Biochemist: A proline set in a helix stands out in this site, which is mostly loops. The target is a DUF3088 domain-containing protein from the Bacteroidota/Chlorobiota group.

Its sequence is: MKKLFLLKADFQDASRADGKRYFCPDCVMIEGLLSYYPRLLNELEVKYVNFARPRPALVDLLGEENQSCPVLVLENGTFINDTNEIIRHLTENHKIGYSH

The starting 93-residue minibinder is: SSELEERFEERFEELDEVEDLVREVGDRQEINLFDAIRENMEDLYEDYEERKDVETPSNPKVFRLMIEQMEKLHEIFLSLVEKVEEKLEERNQ

Modelled complex:
Amino acid sequence: MKKLFLLKADFQDASRADGKRYFCPDCVMIEGLLSYYPRLLNELEVKYVNFARPRPALVDLLGEENQSCPVLVLENGTFINDTNEIIRHLTENHKIGYSH
Amino acid sequence: SSELEERFEERFEELDEVEDLVREVGDRQEINLFDAIRENMEDLYEDYEERKDVETPSNPKVFRLMIEQMEKLHEIFLSLVEKVEEKLEERNQ
């Protein structure tokens, strides 16, 4: 089963020291697709990770050099970490609509 | 594991020890930084807790990376404490 890793929303970043809470825009875009096409939840294992590095589940699967989110890990262990390519893969393989 | 667990305990104790001082004499940015450091430490500890009892080949690397991140946060923390302690000294003059 493919694994989709997204950042948890509403995080702080100690390196910025600004009191603001953040979300990952690309992860929000993918969350929107899960909301529009909830059958994806039956076809993907969706996992949420903390903002701070290391992100242990990603280190385990992809190595320390590949910890970015969003990321789609395919059944053969290869991965897609470009948001538009993730969307294209979901469109072509999981019967969701096309990005306009 | 026991060494990394002890480091987490020490860091949280240090945060607890200075919280009242930071909130009393720190400006908004210093208080925001303190809160962000604690939250980032708590997230790091959450990840550590989930994996400390799981054997994977990557554990030594992950734990080393956690120590490195903890050290970065600690450097930021020490700089914050120095600034806040200077403010306290100025009040006592």

Structural biologist: That proline is the target's P56, which meets the binder's second and third helices. All the structures are computer models, and every effect on binding is predicted from them rather than measured.

Biochemist: If a candidate with V to S at position 62 were built, would it beat our baseline, the starting binder?

Structural biologist: Probably not; it is predicted to fall far short. V62, on helix 3, rests against target P56 and V59, and with serine no reliable complex emerges. A small polar group presumably cannot cover that nonpolar patch.

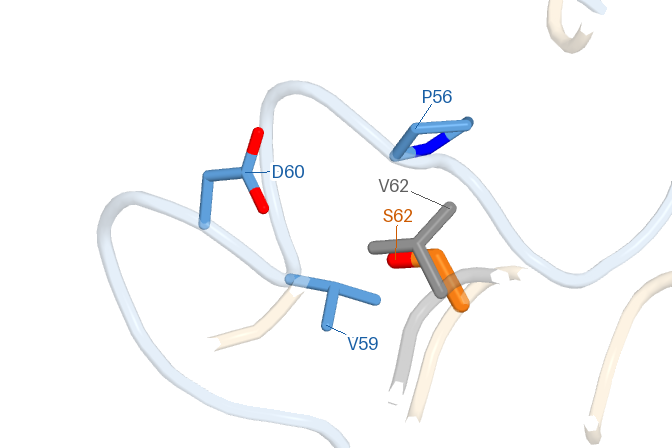
V to S at position 62, with the old side chain gray, the new one orange, and target P56, V59 and D60 blue. In every panel, a dashed line is a polar contact in that particular model; the text goes by what most predictions agree on, which may be fewer bonds.

Biochemist: Is combining E to S at position 39, M to F at 66 and Q to R at 69 an upgrade?

Structural biologist: No, it's a large predicted downgrade. E39 hydrogen-bonds to target Q12 and pairs with R21, while M66 and Q69 touch target P54 and R53, respectively. The candidate has no convincing placement, so contacts cannot identify the culprit.

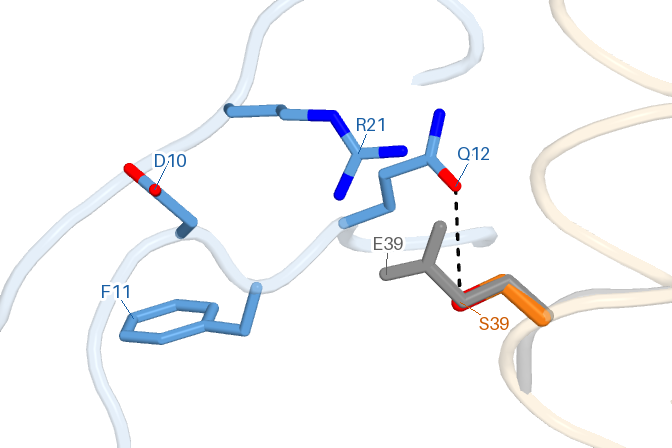
E to S at position 39, with target D10, F11, Q12 and R21.

Biochemist: Imagine only D to E at position 43 and R to Y at 51. How would affinity compare?

Structural biologist: Predicted affinity is higher, making this the baseline. On helix 2, E43 keeps the contact with target N50 and adds hydrogen bonds to the backbone of target F51 and A52, plausibly through longer reach. Y51 still meets target P56, and replaces a salt bridge to D60 with packing and a hydrogen bond. Either mutation could be responsible.

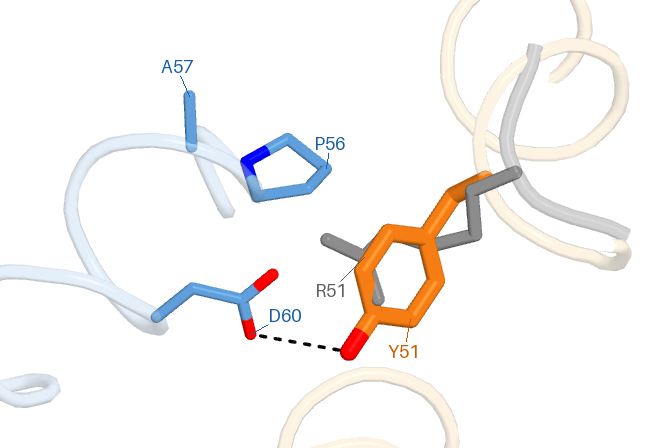
R to Y at position 51, with target P56, A57 and D60.

Biochemist: Does binding improve with E to S at position 39, M to F at 66 and K to Y at 72?

Structural biologist: Yes, modelled binding improves, and all three carry forward. S39 gives up its polar bonds but still touches target Q12. The F66 ring extends from target P54 to P56, and Y72 grazes target S15, where lysine had no steady partner. Credit cannot be divided, but R69 now looks the likelier cause of the earlier loss, perhaps through repulsion from target R53.

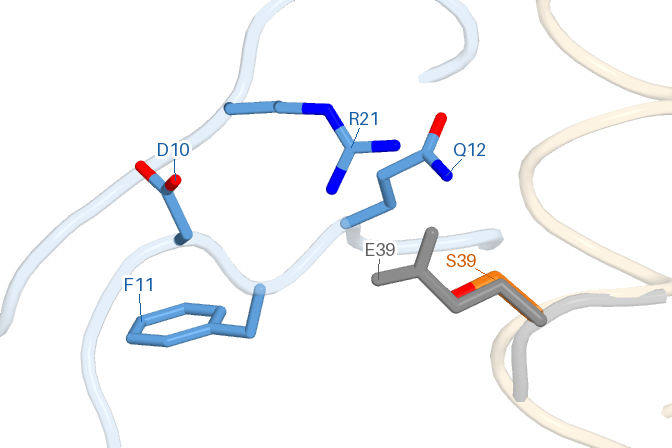
E to S at position 39, with target D10, F11, Q12 and R21.

Biochemist: Should I prioritize A to V at position 36 with F to Y at 66?

Structural biologist: No, predicted binding falls sharply, with no dependable bound arrangement. A36 sits against target A14, and F66 against both target prolines. Valine may crowd the loop, or tyrosine may bury an unpaired hydroxyl.

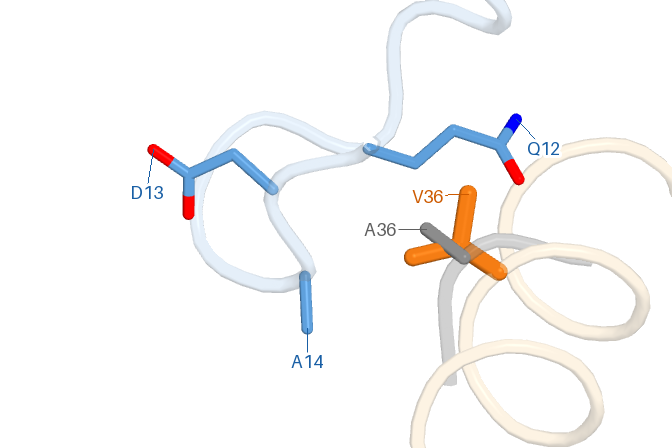
A to V at position 36, with target Q12, D13 and A14.

Biochemist: Is L to M at position 44 likely to gain or lose affinity?

Structural biologist: It's expected to gain, and it joins the baseline. On helix 2, leucine brushes target A52, R53 and P54, and methionine only the first two. Its flexibility may ease the fit, but the contacts don't explain the gain.

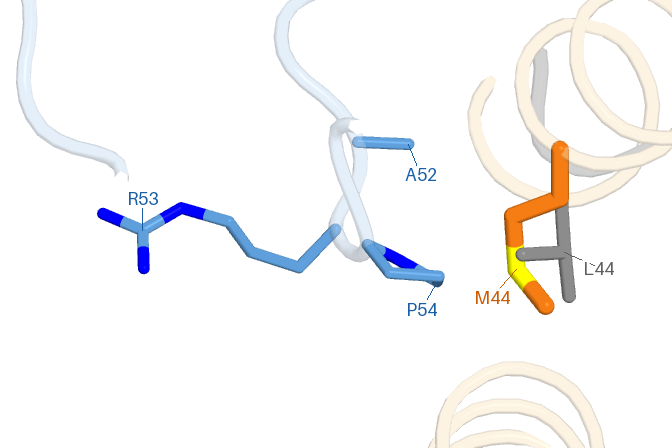
L to M at position 44, with target A52, R53 and P54.

Biochemist: Would a candidate with M to V at position 44, T to S at 56 and E to K at 86 beat that?

Structural biologist: Probably not; they're predicted to be even, so the baseline stands. Valine skims target A52 and R53 as methionine does. In the binder's loop, serine preserves the hydrogen bond to target D60, while position 86 has no lasting contact either way.

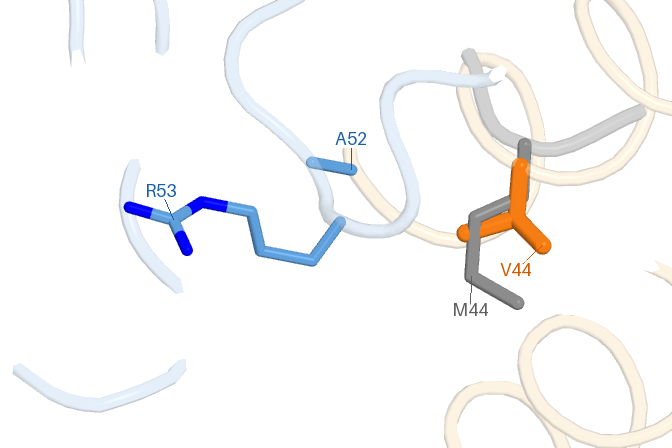
M to V at position 44, with target A52 and R53.

Biochemist: Is Q to H at position 29 with D to E at 47 an upgrade?

Structural biologist: No, it's a predicted downgrade. These helix 2 positions keep their hydrogen bonds, to the target's A17 backbone and N50 respectively, but each stops packing against that partner. A looser fit at either could explain it.

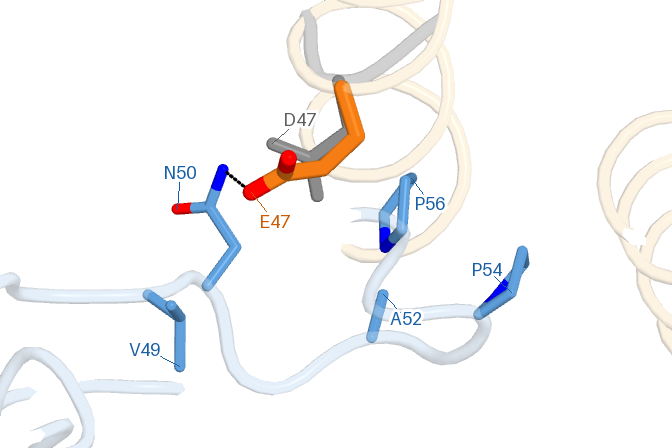
D to E at position 47, with target N50, P54 and P56.

Biochemist: Suppose the only difference is I to L at position 76. How does affinity compare?

Structural biologist: Computed affinity is roughly unchanged, so isoleucine stays. Leucine reaches from helix 3 to target A14, which isoleucine doesn't steadily touch. However, binder L33 loses target A14 and binder Q29 stops packing against target A17, possibly cancelling any benefit.

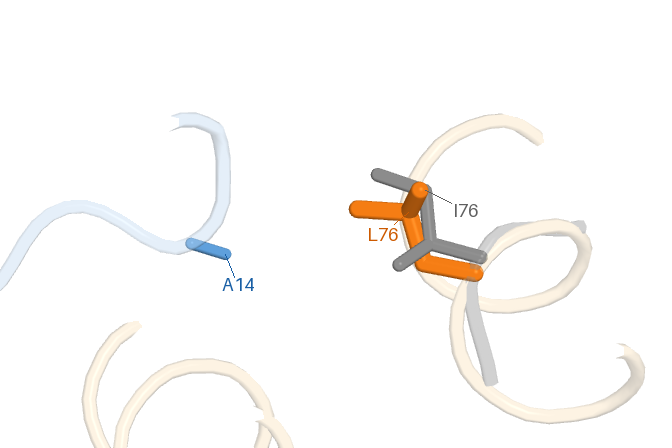
I to L at position 76, with target A14.

Biochemist: Does binding improve with N to K at position 32, I to V at 37 and Y to F at 51?

Structural biologist: No, predicted binding is on a par, and none is kept. K32 retains target G19 but loses D18, and position 37 still grazes target A14. Phenylalanine holds target P56 but releases D60. New contacts elsewhere, including a hydrogen bond from binder S58 to that aspartate, may compensate.

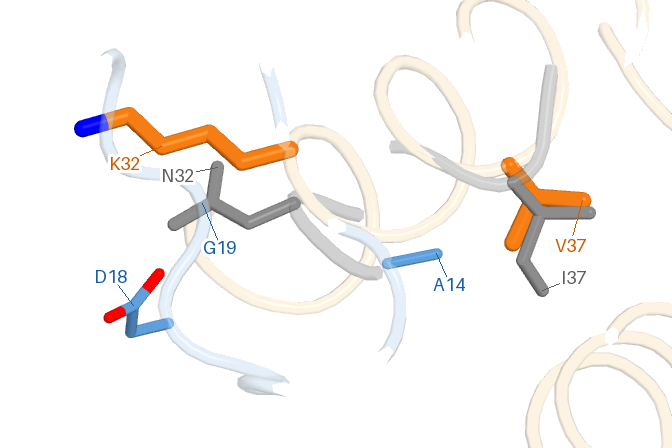
N to K at position 32 and I to V at 37, with target A14, D18 and G19.

Biochemist: Should I prioritize L to Q at position 33, N to K at 59 and I to L at 76?

Structural biologist: Yes, predicted binding rises, and this becomes the baseline. Q33 keeps target A17 but leaves A14, which binder L76 now covers. Position 59 has no steady contact before or after. Since L76 alone made no clear difference, the gain probably involves the other mutations or the combination.

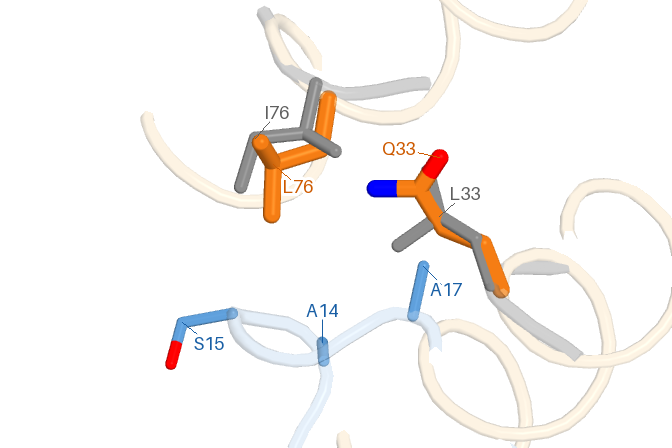
L to Q at position 33 and I to L at 76, with target A14, S15 and A17.

Biochemist: Would Q to A at position 29 gain or lose affinity?

Structural biologist: Likely neither; modelled affinity holds, and Q29 stays. Glutamine lies against target A17, which alanine scarcely reaches, suggesting this contact contributes little.

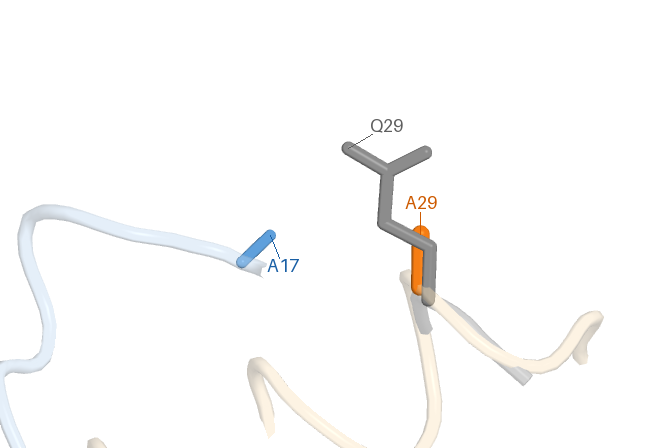
Q to A at position 29, with target A17.

Biochemist: If built, would M to V at position 44 with S to P at 58 beat the baseline?

Structural biologist: Probably not; it's predicted to fall far short. V44 keeps the light contacts with target A52 and R53, but proline loses serine's contact with target D60. Binder Y51 loses its hydrogen bond there, binder E55 brings a like charge close, and binder E46 loses its salt bridge to target K8. Valine was tolerated earlier, so I suspect proline distorts the start of helix 3.

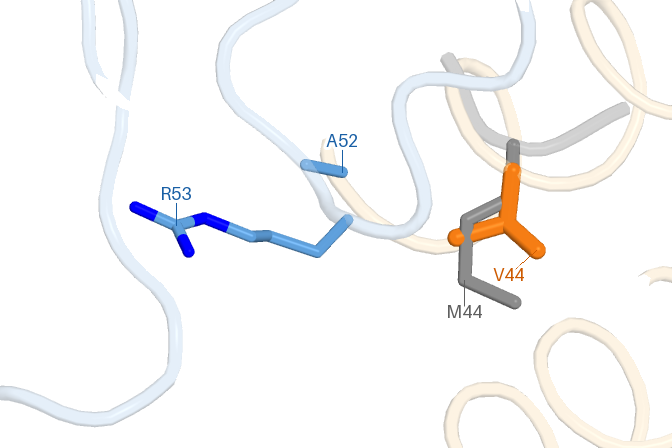
M to V at position 44, with target A52 and R53.

Biochemist: Is K to R at position 83 an upgrade?

Structural biologist: No, it's a predicted sideways move and isn't kept. This helix 3 position stays positive, and neither residue engages the target.

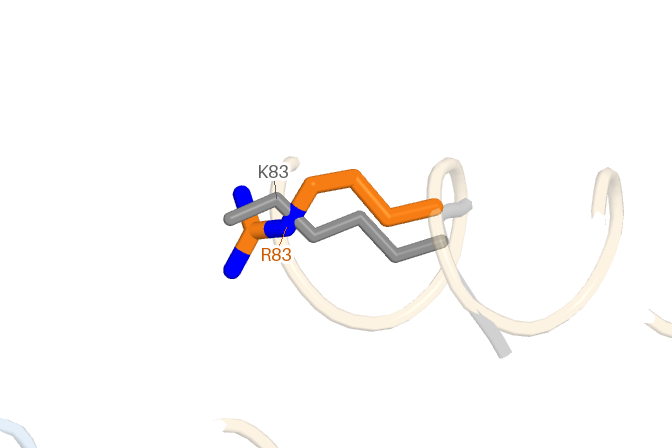
K to R at position 83, with no target residue close enough to draw.

Biochemist: Imagine Q to A at position 29 with Q to G at 69. How would affinity compare?

Structural biologist: Expected affinity is comparable, leaving the baseline unchanged. Packing against target A17 and R53 dwindles to a faint touch, so both glutamines seem dispensable.

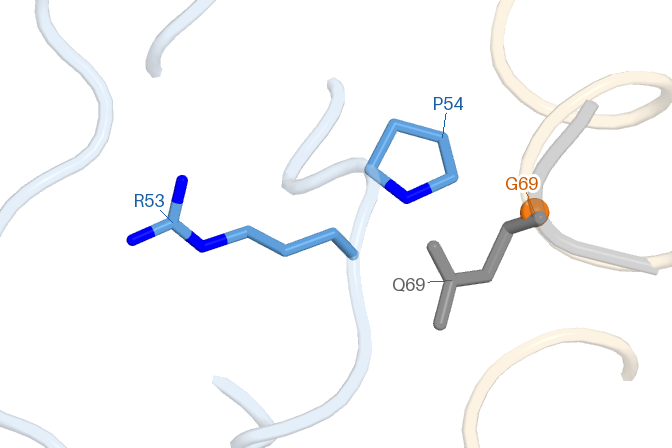
Q to G at position 69, with target R53 and P54.

Biochemist: Does E to Q at position 17 improve binding?

Structural biologist: No, computed binding is level, so glutamate stays. The mutation removes a charge on helix 1, at a position with no steady target contact in either form.

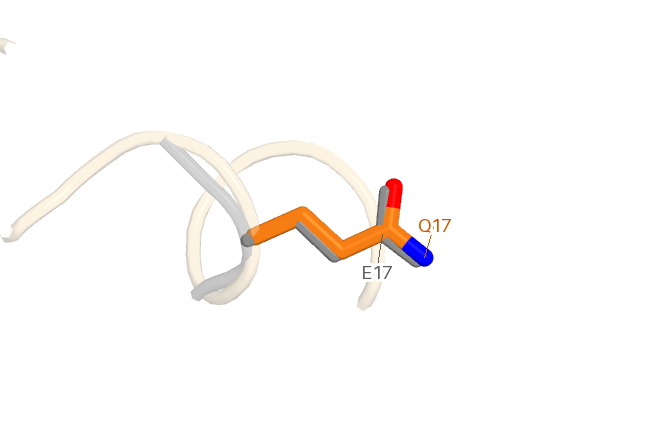
E to Q at position 17, with no target residue close enough to draw.

Biochemist: Should I prioritize E to R at position 6, Q to A at 29 and K to V at 52?

Structural biologist: There's no particular reason to; predicted binding is unchanged, and none is kept. Positions 6 and 52, on helices 1 and 2, hold no target contact before or after, and alanine again mostly gives up target A17.

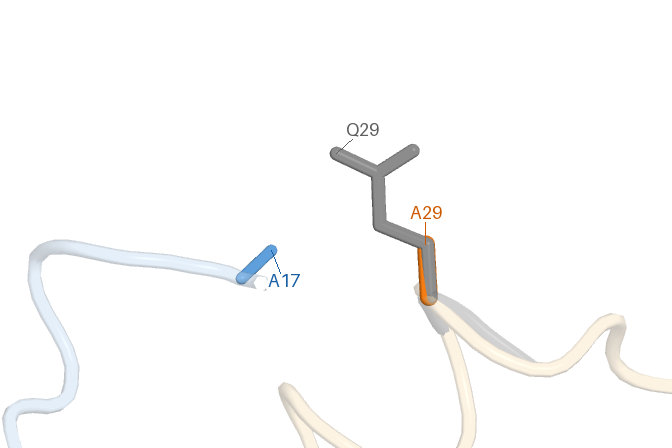
Q to A at position 29, with target A17.

Biochemist: Which design comes out best overall?

Structural biologist: The current baseline, which has a confidently modelled interface and is predicted to bind far better than the start. It carries Q33, S39, E43, M44, Y51, K59, F66, Y72 and L76.

Its sequence is: SSELEERFEERFEELDEVEDLVREVGDRQEINQFDAIRSNMEEMYEDYEEYKDVETPSKPKVFRLFIEQMEYLHELFLSLVEKVEEKLEERNQ

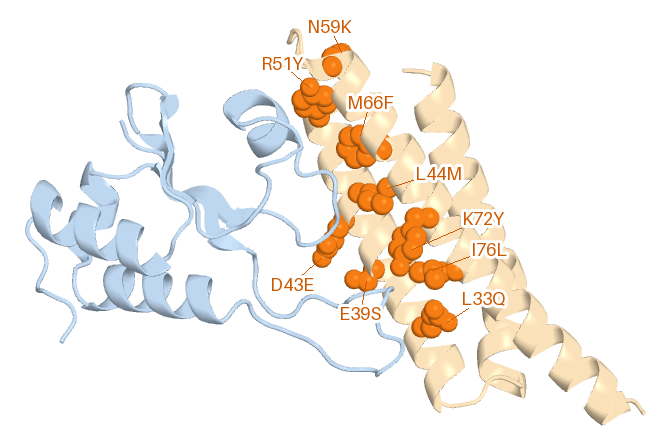
The final complex, with the target pale blue, the binder pale orange and side chains that differ from the start as orange spheres.

Biochemist: So what does this target want from a binder?

Structural biologist: The predictions favor nonpolar cover over target P54, P56 and V59, supplied by binder V62, L65, F66 and an aromatic ring at 51, with methionine preferred to leucine at 44. Around that patch they favor polar partners: binder N40 and E43 for the target's loop backbone, E46 and D47 for target N50, and hydroxyl-bearing side chains near target D60. Binder E46 and R64 form salt bridges with target K8 and E64, while binder A36 and L76 cover target A14. Several of these roles rest on contacts alone or on grouped mutations.

The predictions argue against serine at 62 and, less certainly, proline at 58 and arginine at 69. They also disfavor pairing V36 with Y66, or H29 with E47.